# Fitting a minibinder to an Echinicola DUF2141 protein

How can a small helical protein cover a surface that is partly oily and partly polar? The target, a DUF2141 domain-containing protein from Echinicola, presents aromatic and aliphatic side chains on its strands, bordered by loops with charges and exposed backbone. Burying nonpolar surface is generally favorable, but a polar group stripped of water needs a new partner.

Target sequence: MTITLLSLILLHLALPLPEEYAGTEIIIDNIDLSLGGNIKIQVFNELAVTSDRMVPILEKTIAANGDKSPITLAQLSTGKYMIAIMHDCNGNGKMDYSFFGVPKEGYAFSGQFSCGLKSAGPKFHMIKLNEGLQQVRMHLCY

Starting minibinder, 66 residues: MTEKEIIDLVERLSPQQIFDELRKIEDKKEKKYFARVAFEYIKKNLDKFDHMYLFLLIRLRQIQYS

The two are predicted to dock like this:
Amino acid sequence: MTITLLSLILLHLALPLPEEYAGTEIIIDNIDLSLGGNIKIQVFNELAVTSDRMVPILEKTIAANGDKSPITLAQLSTGKYMIAIMHDCNGNGKMDYSFFGVPKEGYAFSGQFSCGLKSAGPKFHMIKLNEGLQQVRMHLCY
Amino acid sequence: MTEKEIIDLVERLSPQQIFDELRKIEDKKEKKYFARVAFEYIKKNLDKFDHMYLFLLIRLRQIQYS
């Protein structure tokens, strides 16, 4: 509600959104709905990748249930990010499975990613998130 | 475990099998050493490993710095 009112005021005054933040939606292609379970999303900022700490700054879980709506991320600063997706077909939510985080099923990375190709490294999966609103399309590999 | 023994495991085992071996290590310092050696070997040799190993790298760092 407050955001909607602010948007109306900005439109009336022709004011842009703040330039230092990215609004990001993810669109995931090729989800195998026959497997059920959940889609788990992790976002890593540039520091996490370049320092080799590999700790995500954002995690989100959605059901693999045929809802094709874009997935809204929490607002991020502009910058470079790696987005990693896994399809957790066992989807029982047990902490032990989430804790180990190694996909047995479908997965995707942002950036330079294609099914059947080897990764050149985490840095090549980084994408720039710009100020304003953008959509990131990711394609699951099985 | 020695560095050589860890590298041998990493070359032969799947990501899940590597985690299973890691879980068997009860000593915290040995577990972190395993995670560091495995991480560095896989990262240095990414041309030998598919994309699934990137998720292994993520998990190994989390253990290493836990």
């Amino acid at each position: 509600m407050t955001i909607t009112l602010l948007s109306l005021i900005l439109l009336h005054l022709a004011l842009p959104l703040p330039e230092e933040y990215a609004g990001t939606e993810i669109i995931i292609d090729n989800i195998d709905l026959s497997l059920g379970g959940n889609i788990k999303i992790q976002v890593f900022n540039e520091l996490a990748v370049t320092s080799d700490r590999m700790v995500p700054i954002l995690e989100k879980t959605i059901a693999a249930n045929g809802d094709k709506s874009p997935i809204t991320l929490a607002q991020l600063s502009t910058g470079k990010y790696m987005i990693a997706i896994m399809h957790d077909c066992n989807g029982n939510g047990k902490m032990d499975y989430s804790f180990f985080g190694v996909p047995k099923e479908g997965y995707a990375f942002s950036g330079q990613f294609s099914c059947g190709l080897k990764s050149a490294g985490p840095k090549f999966h980084m994408i720039k998130l710009n100020e304003g609103l953008q959509q990131v399309r990711m394609h699951l590999c099985y | 475990m020695t560095e050589k023994e860890i590298i041998d495991l990493v070359e032969r085992l799947s990501p899940q099998q590597i985690f299973d071996e890691l879980r068997k290590i009860e000593d915290k310092k040995e577990k972190k050493y395993f995670a560091r050696v495995a991480f560095e070997y896989i990262k240095k040799n990414l041309d030998k490993f598919d994309h699934m190993y990137l998720f292994l790298l993520i998990r190994l760092r989390q253990i290493q710095y836990s």

Nothing here is measured: every structure and outcome is a computed prediction. Each mutant is built from the reference, the best design so far, and compared with it.

## Helix 4 and the target's strands

Problem: F19I, F55I and I58L are made together. In binder helix 2, F19 touches target F100 and V102. In helix 4, F55 lies against target A84, I85, M86, P103, Y107 and F109, and I58 meets target F44. Are these nonpolar side chains interchangeable?

Solution: Predicted affinity is lower, and the starting design remains the reference. The model cannot place the mutant reliably. Shape may matter as well as hydrophobicity, but no single substitution can be blamed.

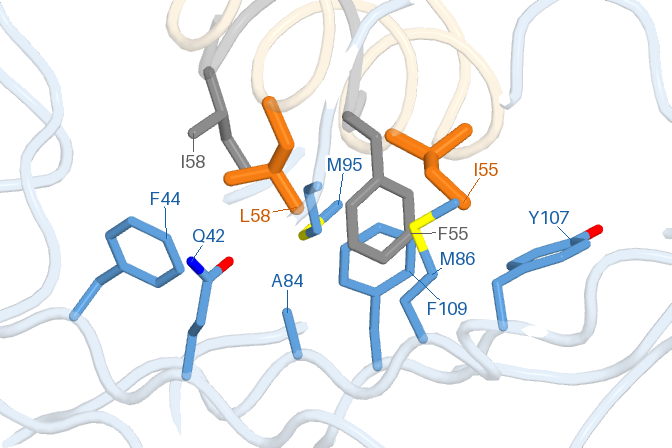
F55I and I58L near target F44, Y107 and F109, with old side chains gray, new ones orange and target residues blue. The close-ups each come from a single predicted structure, whose polar contacts are dashed; the description keeps to bonds found in a majority of the models.

Problem: Binder R59, in helix 4, hydrogen-bonds to the backbone of target F99. What does R59Y do?

Solution: The calculation disfavors it and finds no convincing arrangement of the complex. Tyrosine's rigid ring plausibly cannot deliver a hydrogen-bond donor where the flexible arginine does.

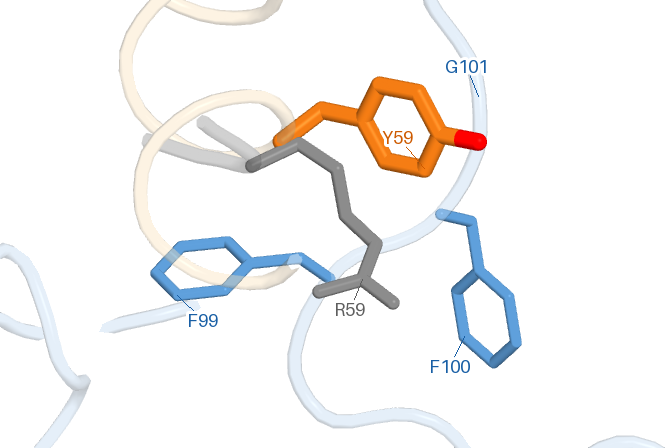
R59Y beside target F99, F100 and G101.

Problem: Binder H51, at the start of helix 4, contacts target Y107, F113, K118 and S119 and hydrogen-bonds to the backbone of L117 and S119. How does H51N fare?

Solution: Predicted affinity is higher, and this mutant becomes the reference. N51 sits against target F109, F113 and S119, bonding to the L117 backbone through both its side chain and its own backbone. The compact amide probably lets the helix fit this loop more closely.

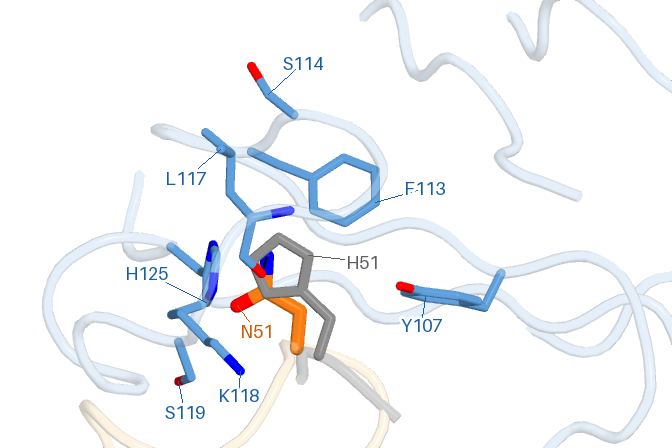
H51N with target Y107, F113, L117 and S119.

Problem: Binder F55 covers the target patch around A84, M86, Y107 and F109. What follows from F55E?

Solution: By the model, this mutant is less likely to bind. No dependable structure emerges, but the likely cost is trading an aromatic ring for a charge that this largely nonpolar patch cannot compensate.

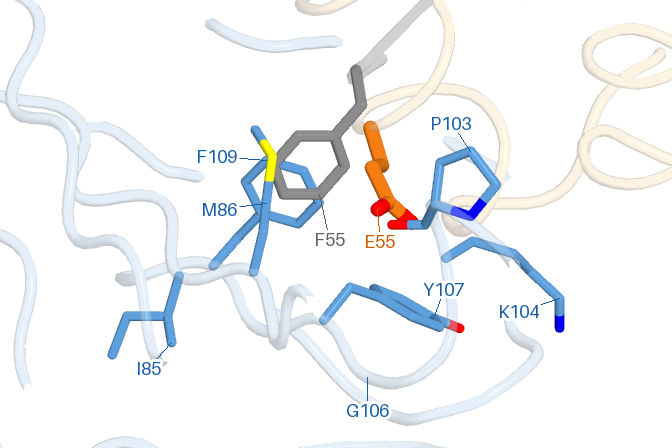
F55E among target M86, P103, Y107 and F109.

Problem: Binder F19 now touches target V102, N51 holds the L117 backbone, and its helix neighbor M52 contacts target P103 and Y107. What happens with F19R, N51S and M52Q together?

Solution: Predicted affinity is far lower, and the binder's placement becomes uncertain. Two nonpolar residues turn polar while a hydrogen-bonding side chain shortens, and any of these could contribute.

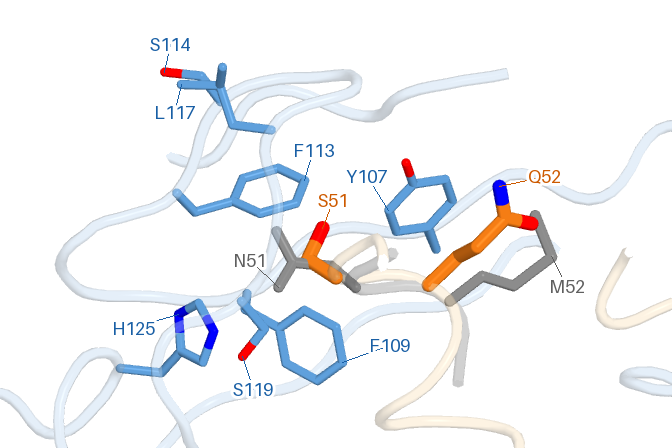
N51S and M52Q near target Y107, F113 and L117.

Problem: Binder L54, in helix 4, rests on target F109, S119 and P122. How does the site respond to the ring introduced by L54F?

Solution: The substitution is disfavored by the calculation, so leucine stays. F54 keeps F109 and P122 but loses S119, and binder R23 leaves target Y97. The larger ring finds no new partner, suggesting that leucine suits the available space better.

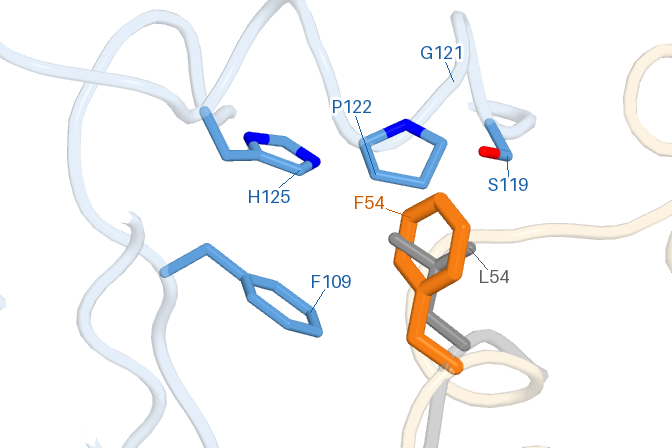
L54F beside target F109, S119 and P122.

## The nonpolar surfaces at target V102 and F44

Problem: Binder F19 leans on target V102 from helix 2. What is the effect of F19P?

Solution: The calculation favors it, and P19 joins the reference. Proline only grazes target F100 and V102. Binder Q16 gains a hydrogen bond to the target P103 backbone, while binder R23 and R61 lose packing against target Y97 and D52, respectively. Removing the bulky ring may let helix 2 settle differently, though the contacts give no clear explanation.

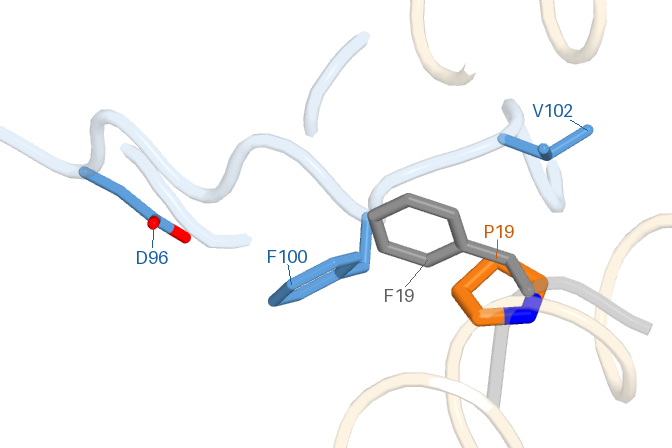
F19P with target D96, F100 and V102.

Problem: Binder M52 now lies against target V102 and Y107. What does the extra bulk of M52W bring?

Solution: It brings lower predicted affinity. The binder shifts, and W52 meets target Y97 instead. Some packing appears elsewhere, but binder Q16 and F49 lose their hydrogen bonds to the target backbone, and N51 leaves target F113. The rigid indole seems too large for methionine's place.

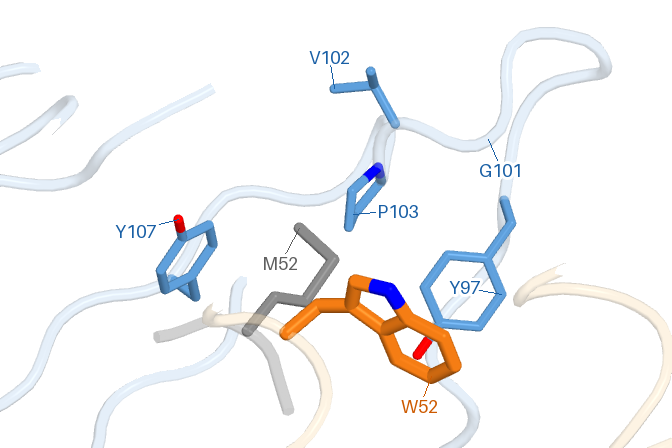
M52W near target Y97, V102 and Y107.

Problem: Binder I58 nestles against target F44 and M54. How does I58H compare?

Solution: The model rates it far less likely to bind and offers no trustworthy complex. A flat, polar imidazole is presumably a poor replacement for branched hydrocarbon beside two nonpolar side chains.

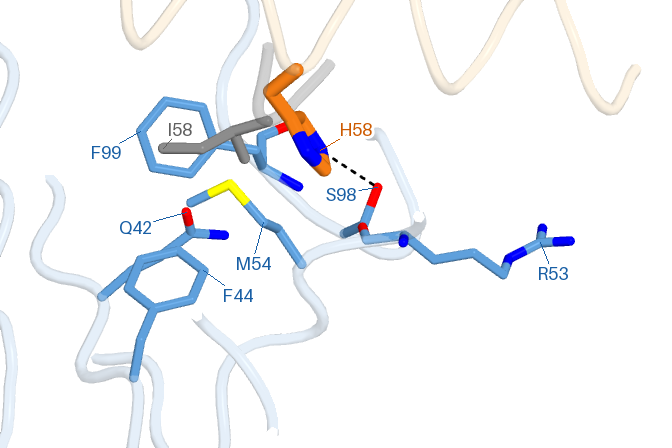
I58H with target Q42, F44 and M54.

## The binder's loop and the length of helix 4

Problem: Binder K48, in the loop before helix 4, only brushes target K118. What does K48Y change?

Solution: Predicted affinity falls, and K48 is retained. Y48 reaches target A120 and other packing appears, but binder Q16 loses its bond to target P103, and binder F39 leaves target M54. These mixed changes do not explain the result; added contact alone is no guarantee of improvement.

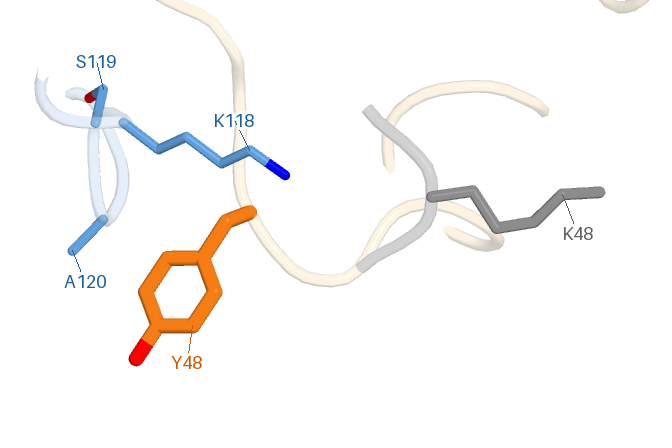
K48Y beside target K118, S119 and A120, with the old binder laid onto the new pose.

Problem: In the binder loop, F49 shares a backbone hydrogen bond with target S119, and D50 skims target L117 through S119. In helix 4, R61 contacts target R53 and M54 and bonds to the D52 backbone. What comes of F49R, D50P and R61S together?

Solution: Predicted affinity is far higher, and all three enter the reference. The R49 backbone bonds to both target S119 and A120, P50 rests on target K118, and S61 keeps the old packing partners while bonding to the M54 backbone. Binder L46 also reaches target A120 and G121. The gain comes despite some lost contacts, including the Q16 hydrogen bond, and despite binder E40 approaching the like-charged target D52. Proline may steady the loop, and serine may allow a closer approach, but their contributions cannot be separated from that of F49R.

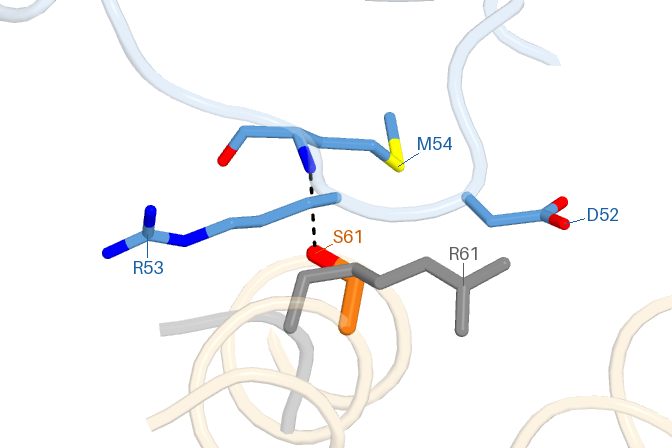
R61S beside target D52, R53 and M54.

Problem: Binder P19 now contacts target S98, F100 and V102, F55 spans target A84, M86, V102, P103, Y107 and F109, and S61 holds target R53 and M54. How do P19N, F55L and S61T fare together?

Solution: The calculation strongly disfavors them. L55 retains only Y107, and N19 makes just glancing contact. T61 keeps its hydrogen bond and adds target V55, while binder K43 loses its salt bridge to target D52. Reduced coverage at position 55 is a plausible cause, consistent with the other F55 replacements, though it is not isolated here.

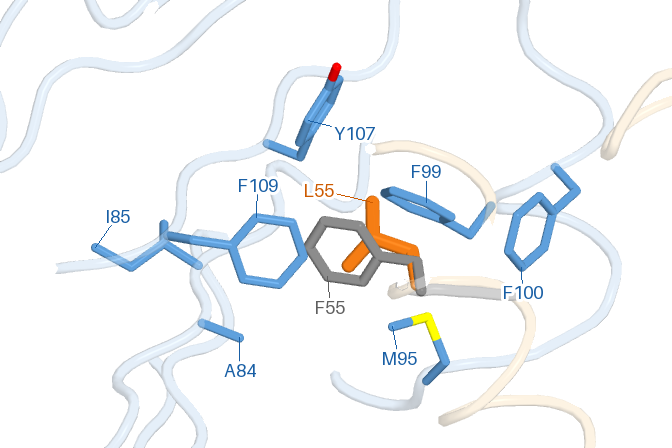
F55L among target A84, I85, Y107 and F109.

Problem: Binder P50 touches target K118, and Y53, in helix 4, hardly reaches target A120. Binder N51 now sits among target Y107, F109, F113 and G116, hydrogen-bonding to Y107 and the backbone of S114 and L117. What do P50E, N51V and Y53W do?

Solution: Binding becomes far less likely, by the model. V51 retains the aromatic neighbors but none of the hydrogen bonds, E50 only skims the target, and W53 has no stable partner. Binder D47 and R49 also lose contacts. Valine's lack of an amide and the removal of proline may both unsettle the loop.

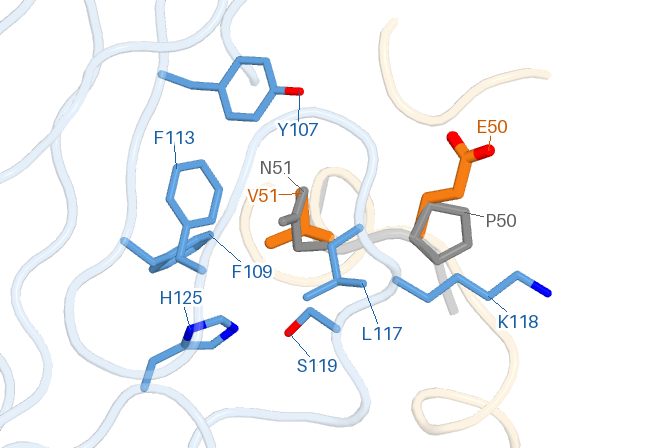
N51V and P50E near target Y107, F113 and K118.

Problem: In the binder loop, D47 forms a salt bridge with target K123 and lies against F124. How does D47W fare?

Solution: Predicted affinity drops sharply, and the model settles on no reliable placement. Tryptophan cannot pair with the lysine's charge as aspartate does, and its bulk may also crowd the loop.

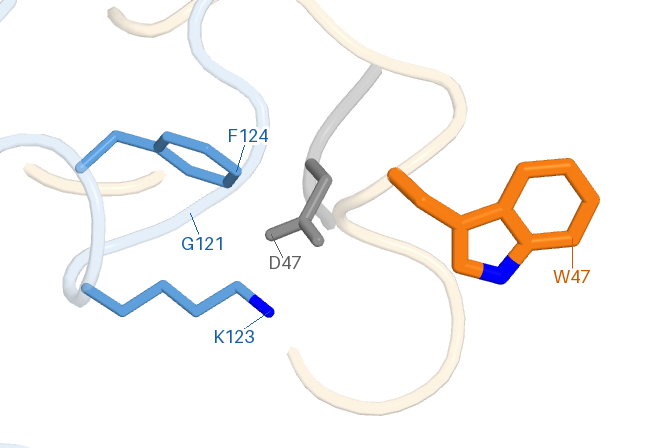
D47W with target G121, K123 and F124.

Problem: Binder R49 bonds to target S119 and A120, backbone to backbone. What happens when R49E reverses its charge?

Solution: This mutant is strongly disfavored by the calculation. E49 scarcely reaches S119, binder L46 leaves target A120 and G121, and the D47 salt bridge breaks. Perhaps another negative charge near D47 reshapes the loop. A side chain can matter even when the residue's contacts run through its backbone.

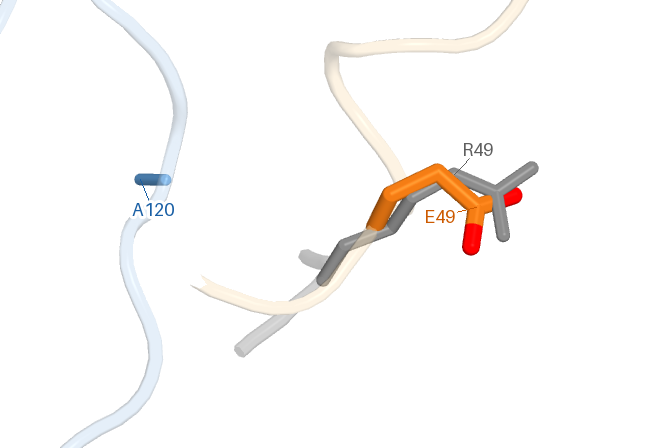
R49E beside target A120.

Problem: Binder P50 meets target K118, M52 covers target V102, P103 and Y107, and Q62, in helix 4, bonds to the target M54 backbone. What results from P50D, M52P and Q62M?

Solution: Modelled affinity is far lower, so the reference stands. With no credible complex to inspect, the causes remain guesses: D50 may loosen the loop, P52 removes a long nonpolar side chain, and M62 lacks glutamine's hydrogen-bond donor.

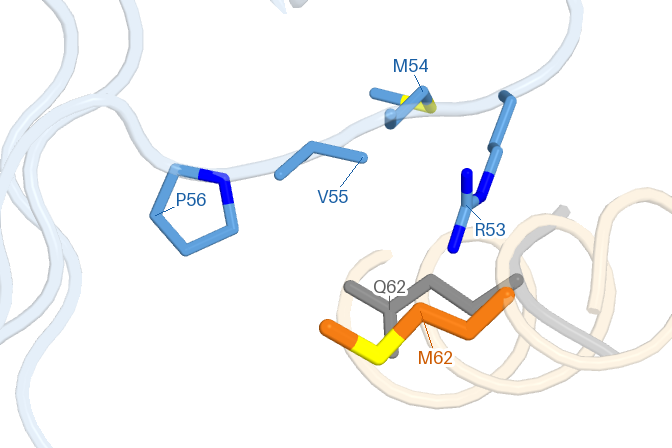
Q62M near target R53, M54, V55 and P56, with the mutant laid onto the earlier design's pose.

## The whole interface

The best design carries F19P, F49R, D50P, H51N and R61S. Its predicted affinity is far higher than that of the start, and its interface is modelled with confidence.

Final sequence: MTEKEIIDLVERLSPQQIPDELRKIEDKKEKKYFARVAFEYIKKNLDKRPNMYLFLLIRLSQIQYS

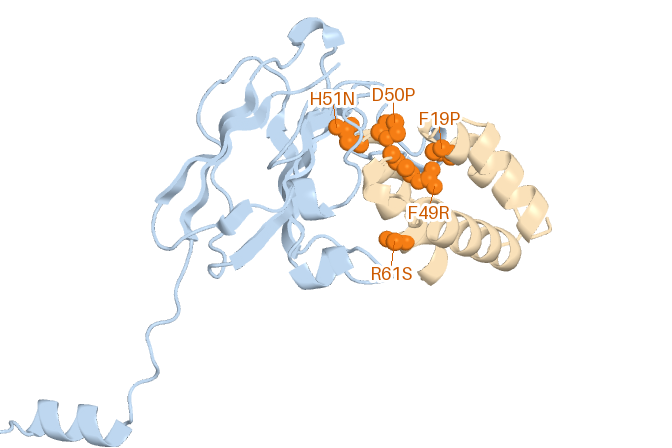
The whole final complex, with the target pale blue, the binder pale orange and side chains that differ from the start as orange spheres.

What does this target want from a binder? The predictions favor a closely fitted nonpolar face on helix 4: phenylalanine at 55 across the target's strands, flexible methionine at 52, leucine at 54, and isoleucine at 58 against target F44 and M54. In helix 2, compact proline is preferred to phenylalanine at 19.

Around that face, they favor polar groups that engage the target's loops. Binder N51 offers a small amide to exposed backbone, and D47 offers an acid to target K123. Binder R49, P50 and S61 are supported as a set, pairing with the target backbone near both ends of helix 4.

The calculations argue against an acid at binder position 55 or 49, a polar ring at 58, and aromatic replacements at 47, 48, 52, 54 or 59. On this surface, they favor matched shape and satisfied polar groups over added bulk.